A nanobody against a Nocardiopsis immunity protein

A tryptophan, set in a helix among other aromatic residues and many acidic ones, stood out at the site on this target, a contact-dependent growth inhibition system immunity protein from Nocardiopsis. The binder was a nanobody. All structures and effects on binding came from computation, and none was measured.

Target sequence: MSNIEEKYPTIKKLFITYLHQDWTIDGENLPDLFENLKALQGMSADLIQEINSLLSENYSNEDLDYIFFNRWLAGYEPDEDEGETWHDVLRQIRSISESYSQK

Starting nanobody: QVQLVESGGGSVQPGESLRLSCQASGRDSNLRVMAWYRQAPGKQRELVARIRRDGSTLYGDSAWGRFTISRDNTRNTVYLQMTSLNVEDTAVYYCNGRQKDPDRPHVAIFYWGRGTQVTVSS

Computed backbone of the complex, before any changes:
Amino acid sequence: MSNIEEKYPTIKKLFITYLHQDWTIDGENLPDLFENLKALQGMSADLIQEINSLLSENYSNEDLDYIFFNRWLAGYEPDEDEGETWHDVLRQIRSISESYSQK
Amino acid sequence: QVQLVESGGGSVQPGESLRLSCQASGRDSNLRVMAWYRQAPGKQRELVARIRRDGSTLYGDSAWGRFTISRDNTRNTVYLQMTSLNVEDTAVYYCNGRQKDPDRPHVAIFYWGRGTQVTVSS
Repeated sequence: MSNIEEKYPTIKKLFITYLHQDWTIDGENLPDLFENLKALQGMSADLIQEINSLLSENYSNEDLDYIFFNRWLAGYEPDEDEGETWHDVLRQIRSISESYSQK
Repeated sequence: QVQLVESGGGSVQPGESLRLSCQASGRDSNLRVMAWYRQAPGKQRELVARIRRDGSTLYGDSAWGRFTISRDNTRNTVYLQMTSLNVEDTAVYYCNGRQKDPDRPHVAIFYWGRGTQVTVSS
């Protein structure tokens, strides 16, 4: 928890700048946001690298929830009713980012 | 759609205690997560504590061992029991709530109270 912000500045920028509490002004979902926002497409290579590193650590879902919601005030959340975790959200972001970094 | 109203703030001397309350009202006011944040002058707002509907808690660094969050789901009220207060605890304390948007997946809705002042001075 204590140094995730220093290790993952691009993930931090994603959540603070784009996945904020009013994120739906820019799209209906994550793929739509990346399609609509060139800045997110431009972050794709860095996002892939940082997500791979973060997922190799031992963060729990609760650790990530604390960081993303309570520290960074994200407006985007996992669909807990469907069993989705923050790790699942990060994997989706990585998958979307891969489609833009190869283009 | 949900209103959060804080109470219980005030001025106290170091070493004393205060109990903050926050009542949620309105439609769908049984919030998934309720929390206390604080903001001291010149500082960024920080989490003090949060509590989920099932009673599980998480405490920020500033609350370590001195503060207790609790929740009464039947009254839609969250409490912060603060003990052993010191001058560095002086801040505006904000109630916060998190709810799921019923119509849009992955959309978190946040509610903020107006804040209640806590002042600790010798």

Numbering ran sequentially along each chain, with no antibody scheme, and every change was in the binder. At the start, its CDR2 and framework faced the target helix bearing E62, D65, Y66, F69 and N70, while CDR3 lay along the target loop from L73 to D79 and reached W23. Each design was made from, and compared with, the current lead, initially the starting nanobody.

1. R98G/A108M altered CDR3, where R98 paired with target D65 and packed on F69, and A108 lay against G75 and E77. The modelled interaction got much weaker. G98 held no steady contact, and M108 packed on target F69 and E77 but lacked alanine's backbone hydrogen bond to G75. The missing arginine, the added bulk or both could have been responsible.

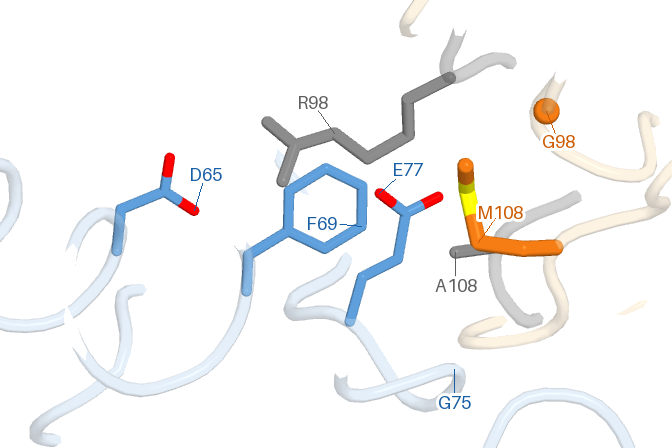
A108M and R98G near target D65, F69, G75 and E77, with old side chains gray, new ones orange and target residues blue. Throughout, dashed lines are the polar contacts of just the one model drawn; the text counts only contacts that most of the models share.

2. In L58A/H106Y, the CDR2 leucine had packed on target E62 and Y66, and the CDR3 histidine had lain along Y76 to D79 and hydrogen-bonded to E84. Predicted affinity rose, making this the current lead. A58 still touched target Y66, and binder Y59 gained a backbone hydrogen bond to it. Y106 kept the bonds to target E84 and the E77 backbone. A smaller residue at 58 may have let CDR2 settle closer, though neither change was tried alone.

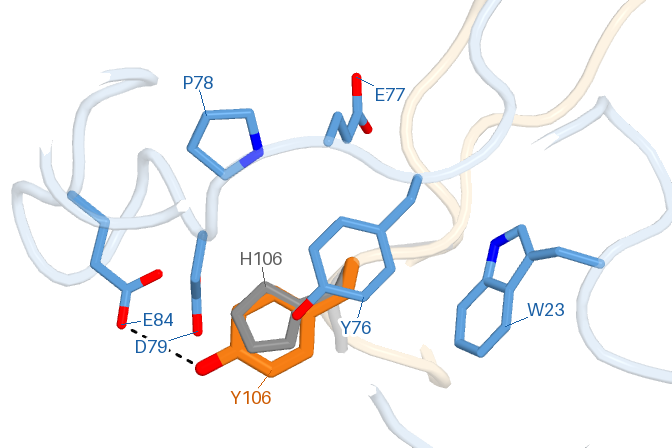
H106Y beside target Y76, E77, D79 and E84.

3. R104K/Y106G replaced a CDR3 arginine that only grazed target T24 and the tyrosine resting on Y76, D79 and E84. The modelled interface deteriorated sharply. K104 made no lasting contact, and G106 retained just the backbone bond to target E77. Losing the ring's packing was the likelier cause, since the backbone pairing survived.

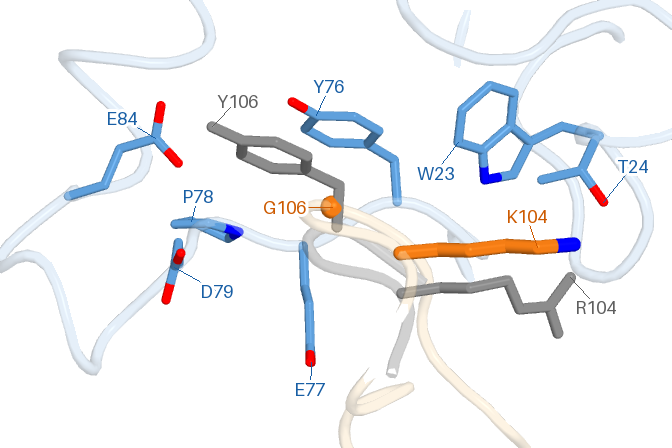
Y106G and R104K with target W23, T24, Y76, D79 and E84.

4. R50K/Y59L lay in CDR2, where R50 engaged target E62 and N70 and the Y59 backbone bonded to Y66. Predicted affinity was far lower. K50 kept the arginine's partners and added a salt bridge to target D65, but L59 lost contact and the binder shifted, giving up packing on Y66 and L73. The extra charge pair apparently could not offset the altered seating.

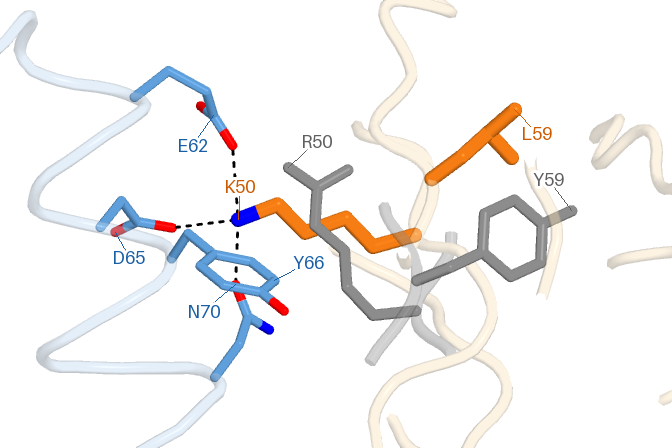
R50K and Y59L opposite target E62, D65, Y66 and N70.

5. R52K/Y106K put lysines in place of the CDR2 arginine paired with target D65 and the tyrosine on Y76, D79 and E84. Predicted affinity was essentially unchanged, and the current lead stayed. K52 merely brushed target E62 and D65, while K106 preserved packing on Y76 and D79 and formed a salt bridge with E84. Lysine's long chain seemed able to stand in for the ring, although a gain and a loss may have cancelled.

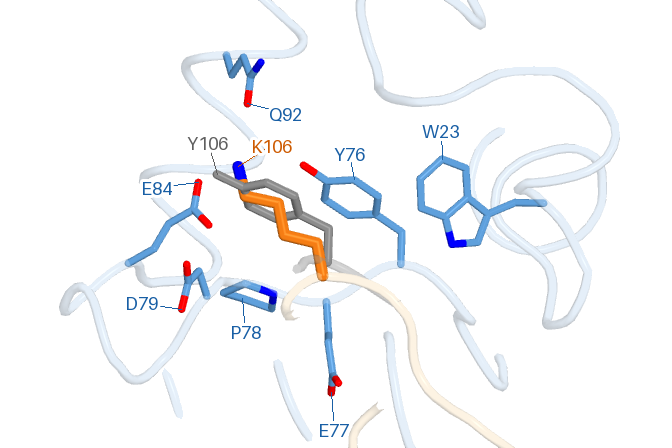
Y106K among target Y76, E77, D79 and E84.

6. A58G/P105L/V107L changed the alanine on target Y66, a CDR3 proline skimming D79 and the valine packed on W23. The combination was predicted to impair binding severely. No reliable pose emerged, so the contacts could not explain why. Larger side chains may have crowded CDR3, or glycine may have loosened CDR2.

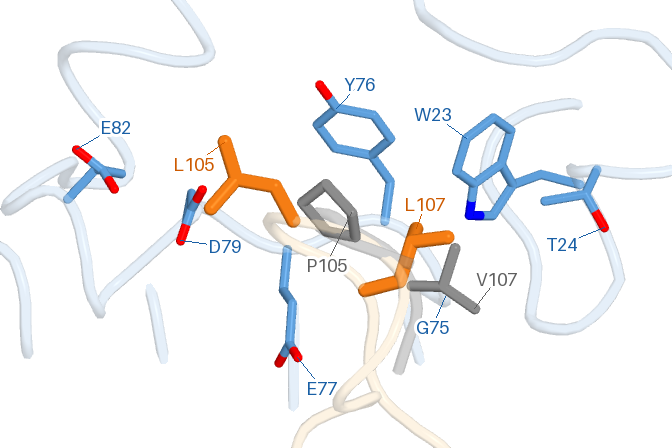
V107L and P105L near target W23, T24 and D79, with the variant superimposed on the earlier pose.

7. R50H/A108G exchanged the arginine at target E62 and N70 and the alanine against G75 and E77. The modelled interaction got stronger, and this became the current lead. H50 held target N70 without the E62 salt bridge, and G108 kept the backbone bond to G75. Binder Y106 now reached target W23, N29 and the E28 backbone, although contacts from binder A58 and Y59 to target Y66 lapsed. Removing the methyl at 108 may have let CDR3 find a better fit.

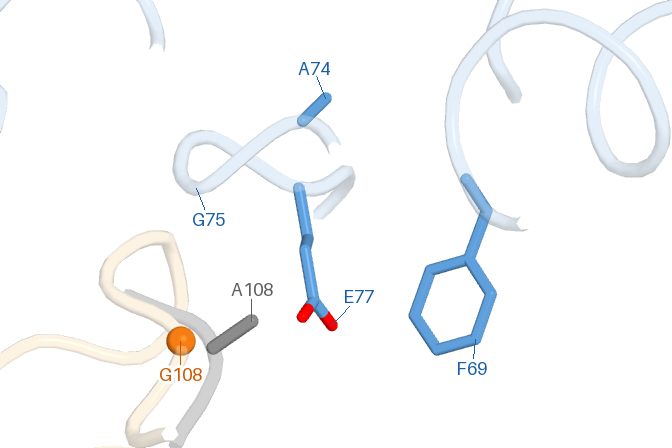
A108G beside target F69, A74, G75 and E77.

8. R52S/R98N replaced R52, paired with target D65, and R98, which by now bonded to the F69 and A74 backbone, packed on F69 and paired with E77. Predicted affinity fell steeply, and the binder could not be placed with confidence. Short neutral side chains probably lacked both the reach and the charge for this acidic surface.

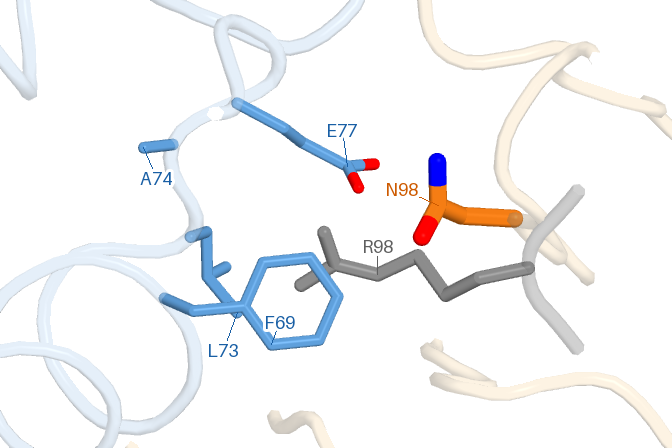
R98N near target F69, L73, A74 and E77.

9. R98I/F110Y changed that same arginine, at target F69, A74 and E77, along with the CDR3 phenylalanine nestled against Q21, L73, A74 and G75. The modelled interface deteriorated badly, leaving no dependable pose. Isoleucine could not supply arginine's side-chain hydrogen bonds, and the added hydroxyl may have lacked room, but the two effects were not separable.

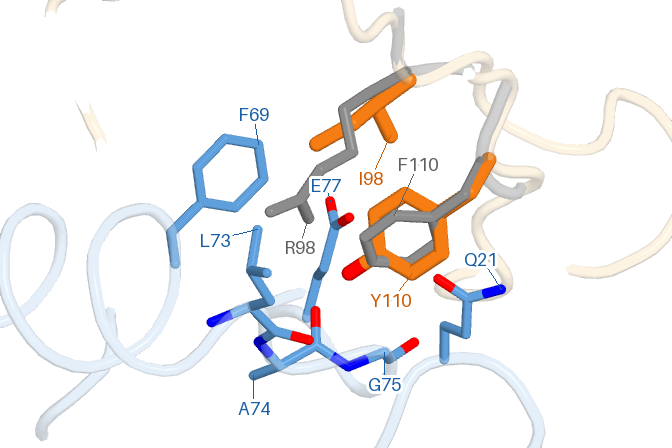
F110Y and R98I, superimposed on the earlier pose, with target Q21, F69, L73, A74 and G75.

10. In R32T/H50N, the CDR1 arginine had formed salt bridges with target E77 and E80, and the histidine had bonded to and packed on N70. Predicted affinity held about level, so the current lead was retained. T32 had no steady contact, while N50 kept the hydrogen bond to target N70. The CDR1 salt bridges therefore seemed dispensable, perhaps because water competed for them.

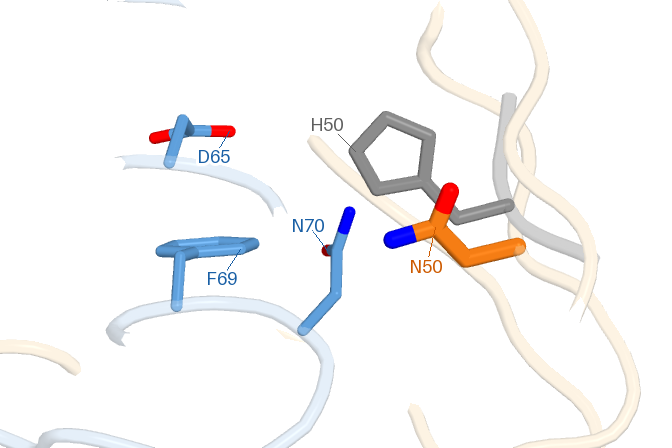
H50N facing target D65, F69 and N70.

11. H50R/P105G/G108S altered the histidine on target N70, the proline now packed on D79 and the glycine bonded to the G75 backbone. Together they were predicted to improve binding, and all were carried into the current lead. R50 regained target E62, binder R52 also paired with it, and the contacts with target Y66 returned. S108 kept its backbone bond and added packing and a hydrogen bond to target E77, while G105 touched only lightly. Serine plausibly suited this spot by being both small and polar, though it was not tested alone.

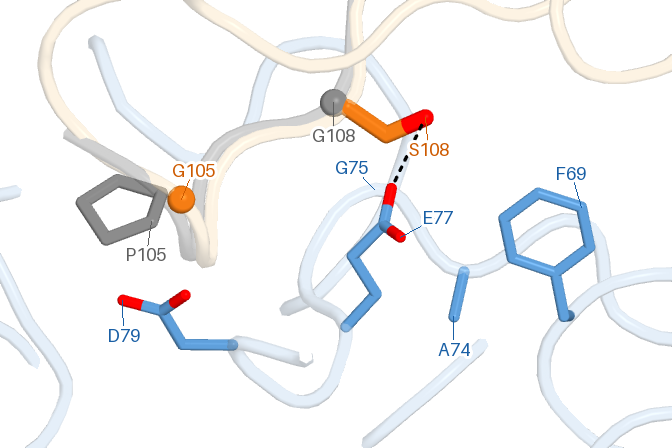
G108S and P105G along target G75, E77 and D79.

12. R52G/G105A removed the arginine bridging target E62 and D65 and added a methyl where glycine skimmed E77 to D79. The modelled interaction became far weaker. G52 made no steady contact, and A105 only grazed target D79. Binder R32 and R50 took up target D65, but R104 and Y106 lost their bonds to the E28 backbone. Neighboring arginines apparently could not replace R52, or alanine disturbed the CDR3 turn.

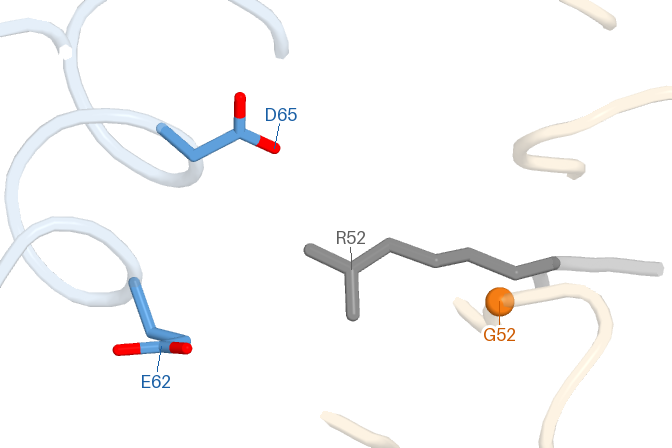
R52G opposite target E62 and D65.

13. R32I/S108Q/F110L changed the arginine paired with target E77, the serine on G75 and E77, and the phenylalanine against Q21 and L73 to G75. Predicted affinity dropped a long way, with no credible pose. Since design 10 had tolerated losing R32, suspicion fell mainly on the larger residue at 108 or the missing ring at 110.

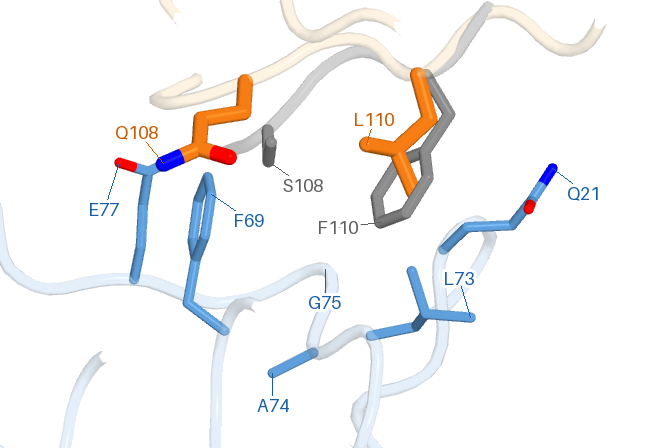
S108Q and F110L with target Q21, L73, G75 and E77, the variant overlaid on the earlier pose.

14. R98N/S108L replaced the arginine holding target F69 and A74 and the serine bonded to G75 and E77. The modelled interface deteriorated markedly, and the binder adopted a different pose. N98 had no stable contact, and L108 only brushed target W23 and T24. As in design 1, shortening 98 while enlarging 108 seemed to undo the grip on the target loop.

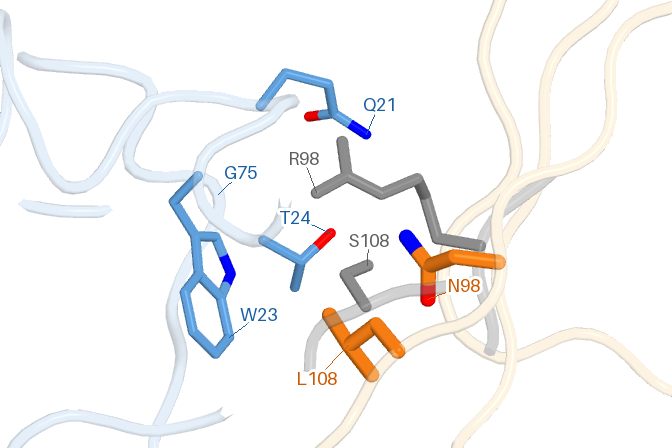
S108L and R98N near target Q21, W23, T24 and G75, with the old binder overlaid on the new pose.

15. Y59P/Y106L/S108N altered residues with backbone bonds to target Y66, E77 and G75 respectively, Y106 also packing on W23, N29 and Y76. Predicted affinity was much lower, and no pose could be trusted. Proline may have distorted CDR2, leucine lacked the ring and hydroxyl, and asparagine may have been too large at 108.

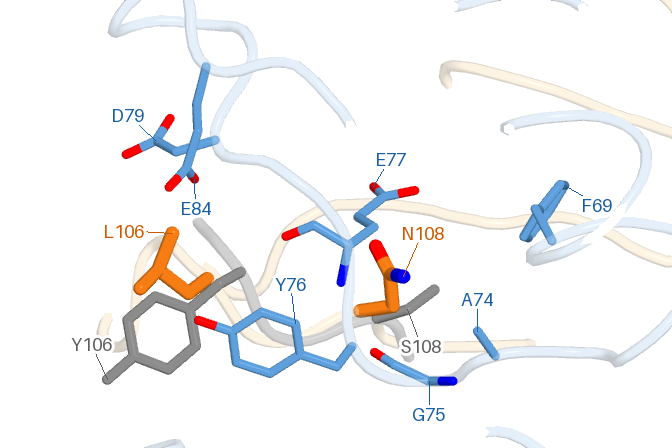
Y106L and S108N along target G75, Y76, E77 and D79.

16. R50H/R104P exchanged the arginine at target E62 and N70 and the one bonded to the E28 backbone. This pair was predicted to impair binding greatly. H50 still held target N70, but P104 made no steady contact, and binder R52 and Y59 lost target E62 and Y66 respectively. Histidine had been acceptable in design 7, which pointed toward the proline, although CDR3 had changed since then.

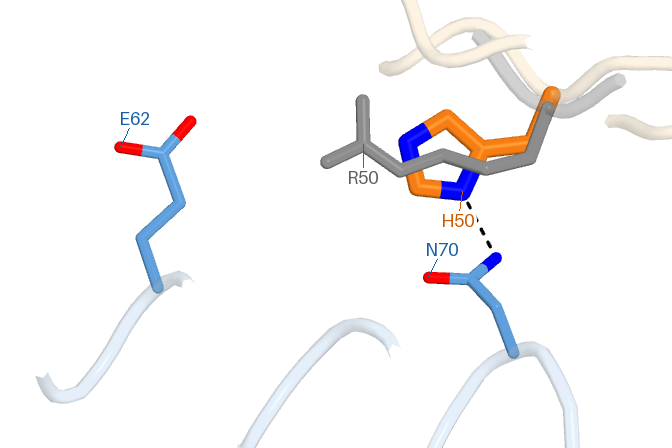
R50H beside target E62 and N70.

17. R104V/G105D/Y106F changed the arginine and tyrosine bonded to the target E28 backbone, and the glycine between them that skimmed E77 to D79. Predicted affinity fell sharply. V104 and D105 made no lasting contacts, while F106 kept target Y76 and the E77 backbone but lost E28, W23 and N29. The missing hydrogen-bond donors probably mattered, and aspartate may have been repelled by the acidic loop.

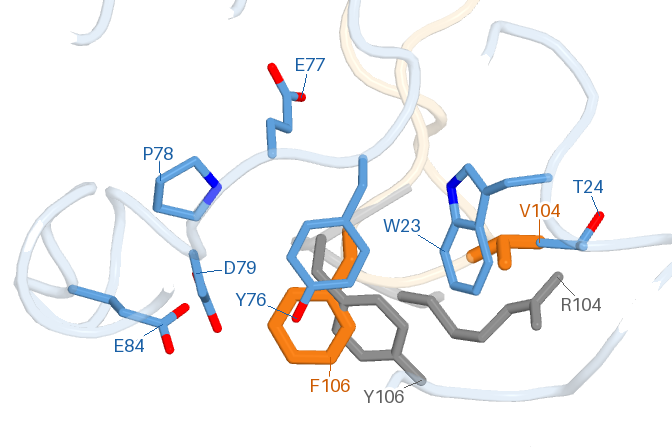
Y106F and R104V with target W23, T24, Y76, E77 and D79.

Design 11 was the best overall, differing from the start by L58A/P105G/H106Y/A108S. Its predicted affinity was far higher than the starting nanobody's, and its interface was modelled with confidence.

Final nanobody: QVQLVESGGGSVQPGESLRLSCQASGRDSNLRVMAWYRQAPGKQRELVARIRRDGSTAYGDSAWGRFTISRDNTRNTVYLQMTSLNVEDTAVYYCNGRQKDPDRGYVSIFYWGRGTQVTVSS

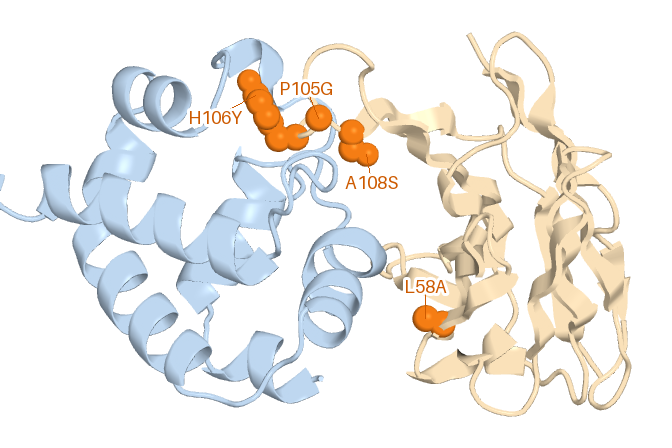
The whole final complex, with the target pale blue, the binder pale orange and side chains that differ from the start as orange spheres.

Because changes always came in groups, what this target wanted at any one position remained an inference. Along the target loop, the predictions favored a CDR3 that paired its backbone with G75 and E77. They preferred a small residue at binder position 108, with serine able to bond to E77, and tyrosine at 106, reaching target W23, E28, N29 and Y76. Lysine was tolerated at 106 in an earlier lead. They also favored keeping R98 on target F69 and A74, R104 near E28, V107 on W23 and F110 against Q21 and L73 to G75, with glycine or proline at 105.

On the acidic helix, the predictions favored a long basic side chain at binder position 52 for target E62 and D65, a hydrogen-bonding residue at 50 for N70, and A58 and Y59 against Y66. The binder's framework residues Y37, L47 and W112 completed the interface but were never varied, and the salt bridges of R32 appeared optional. The combinations to avoid, by these predictions, were those that put anything larger than serine at 108, shortened or neutralized 52 or 98, stripped the side chain from 106, or replaced Y59, R104 or F110.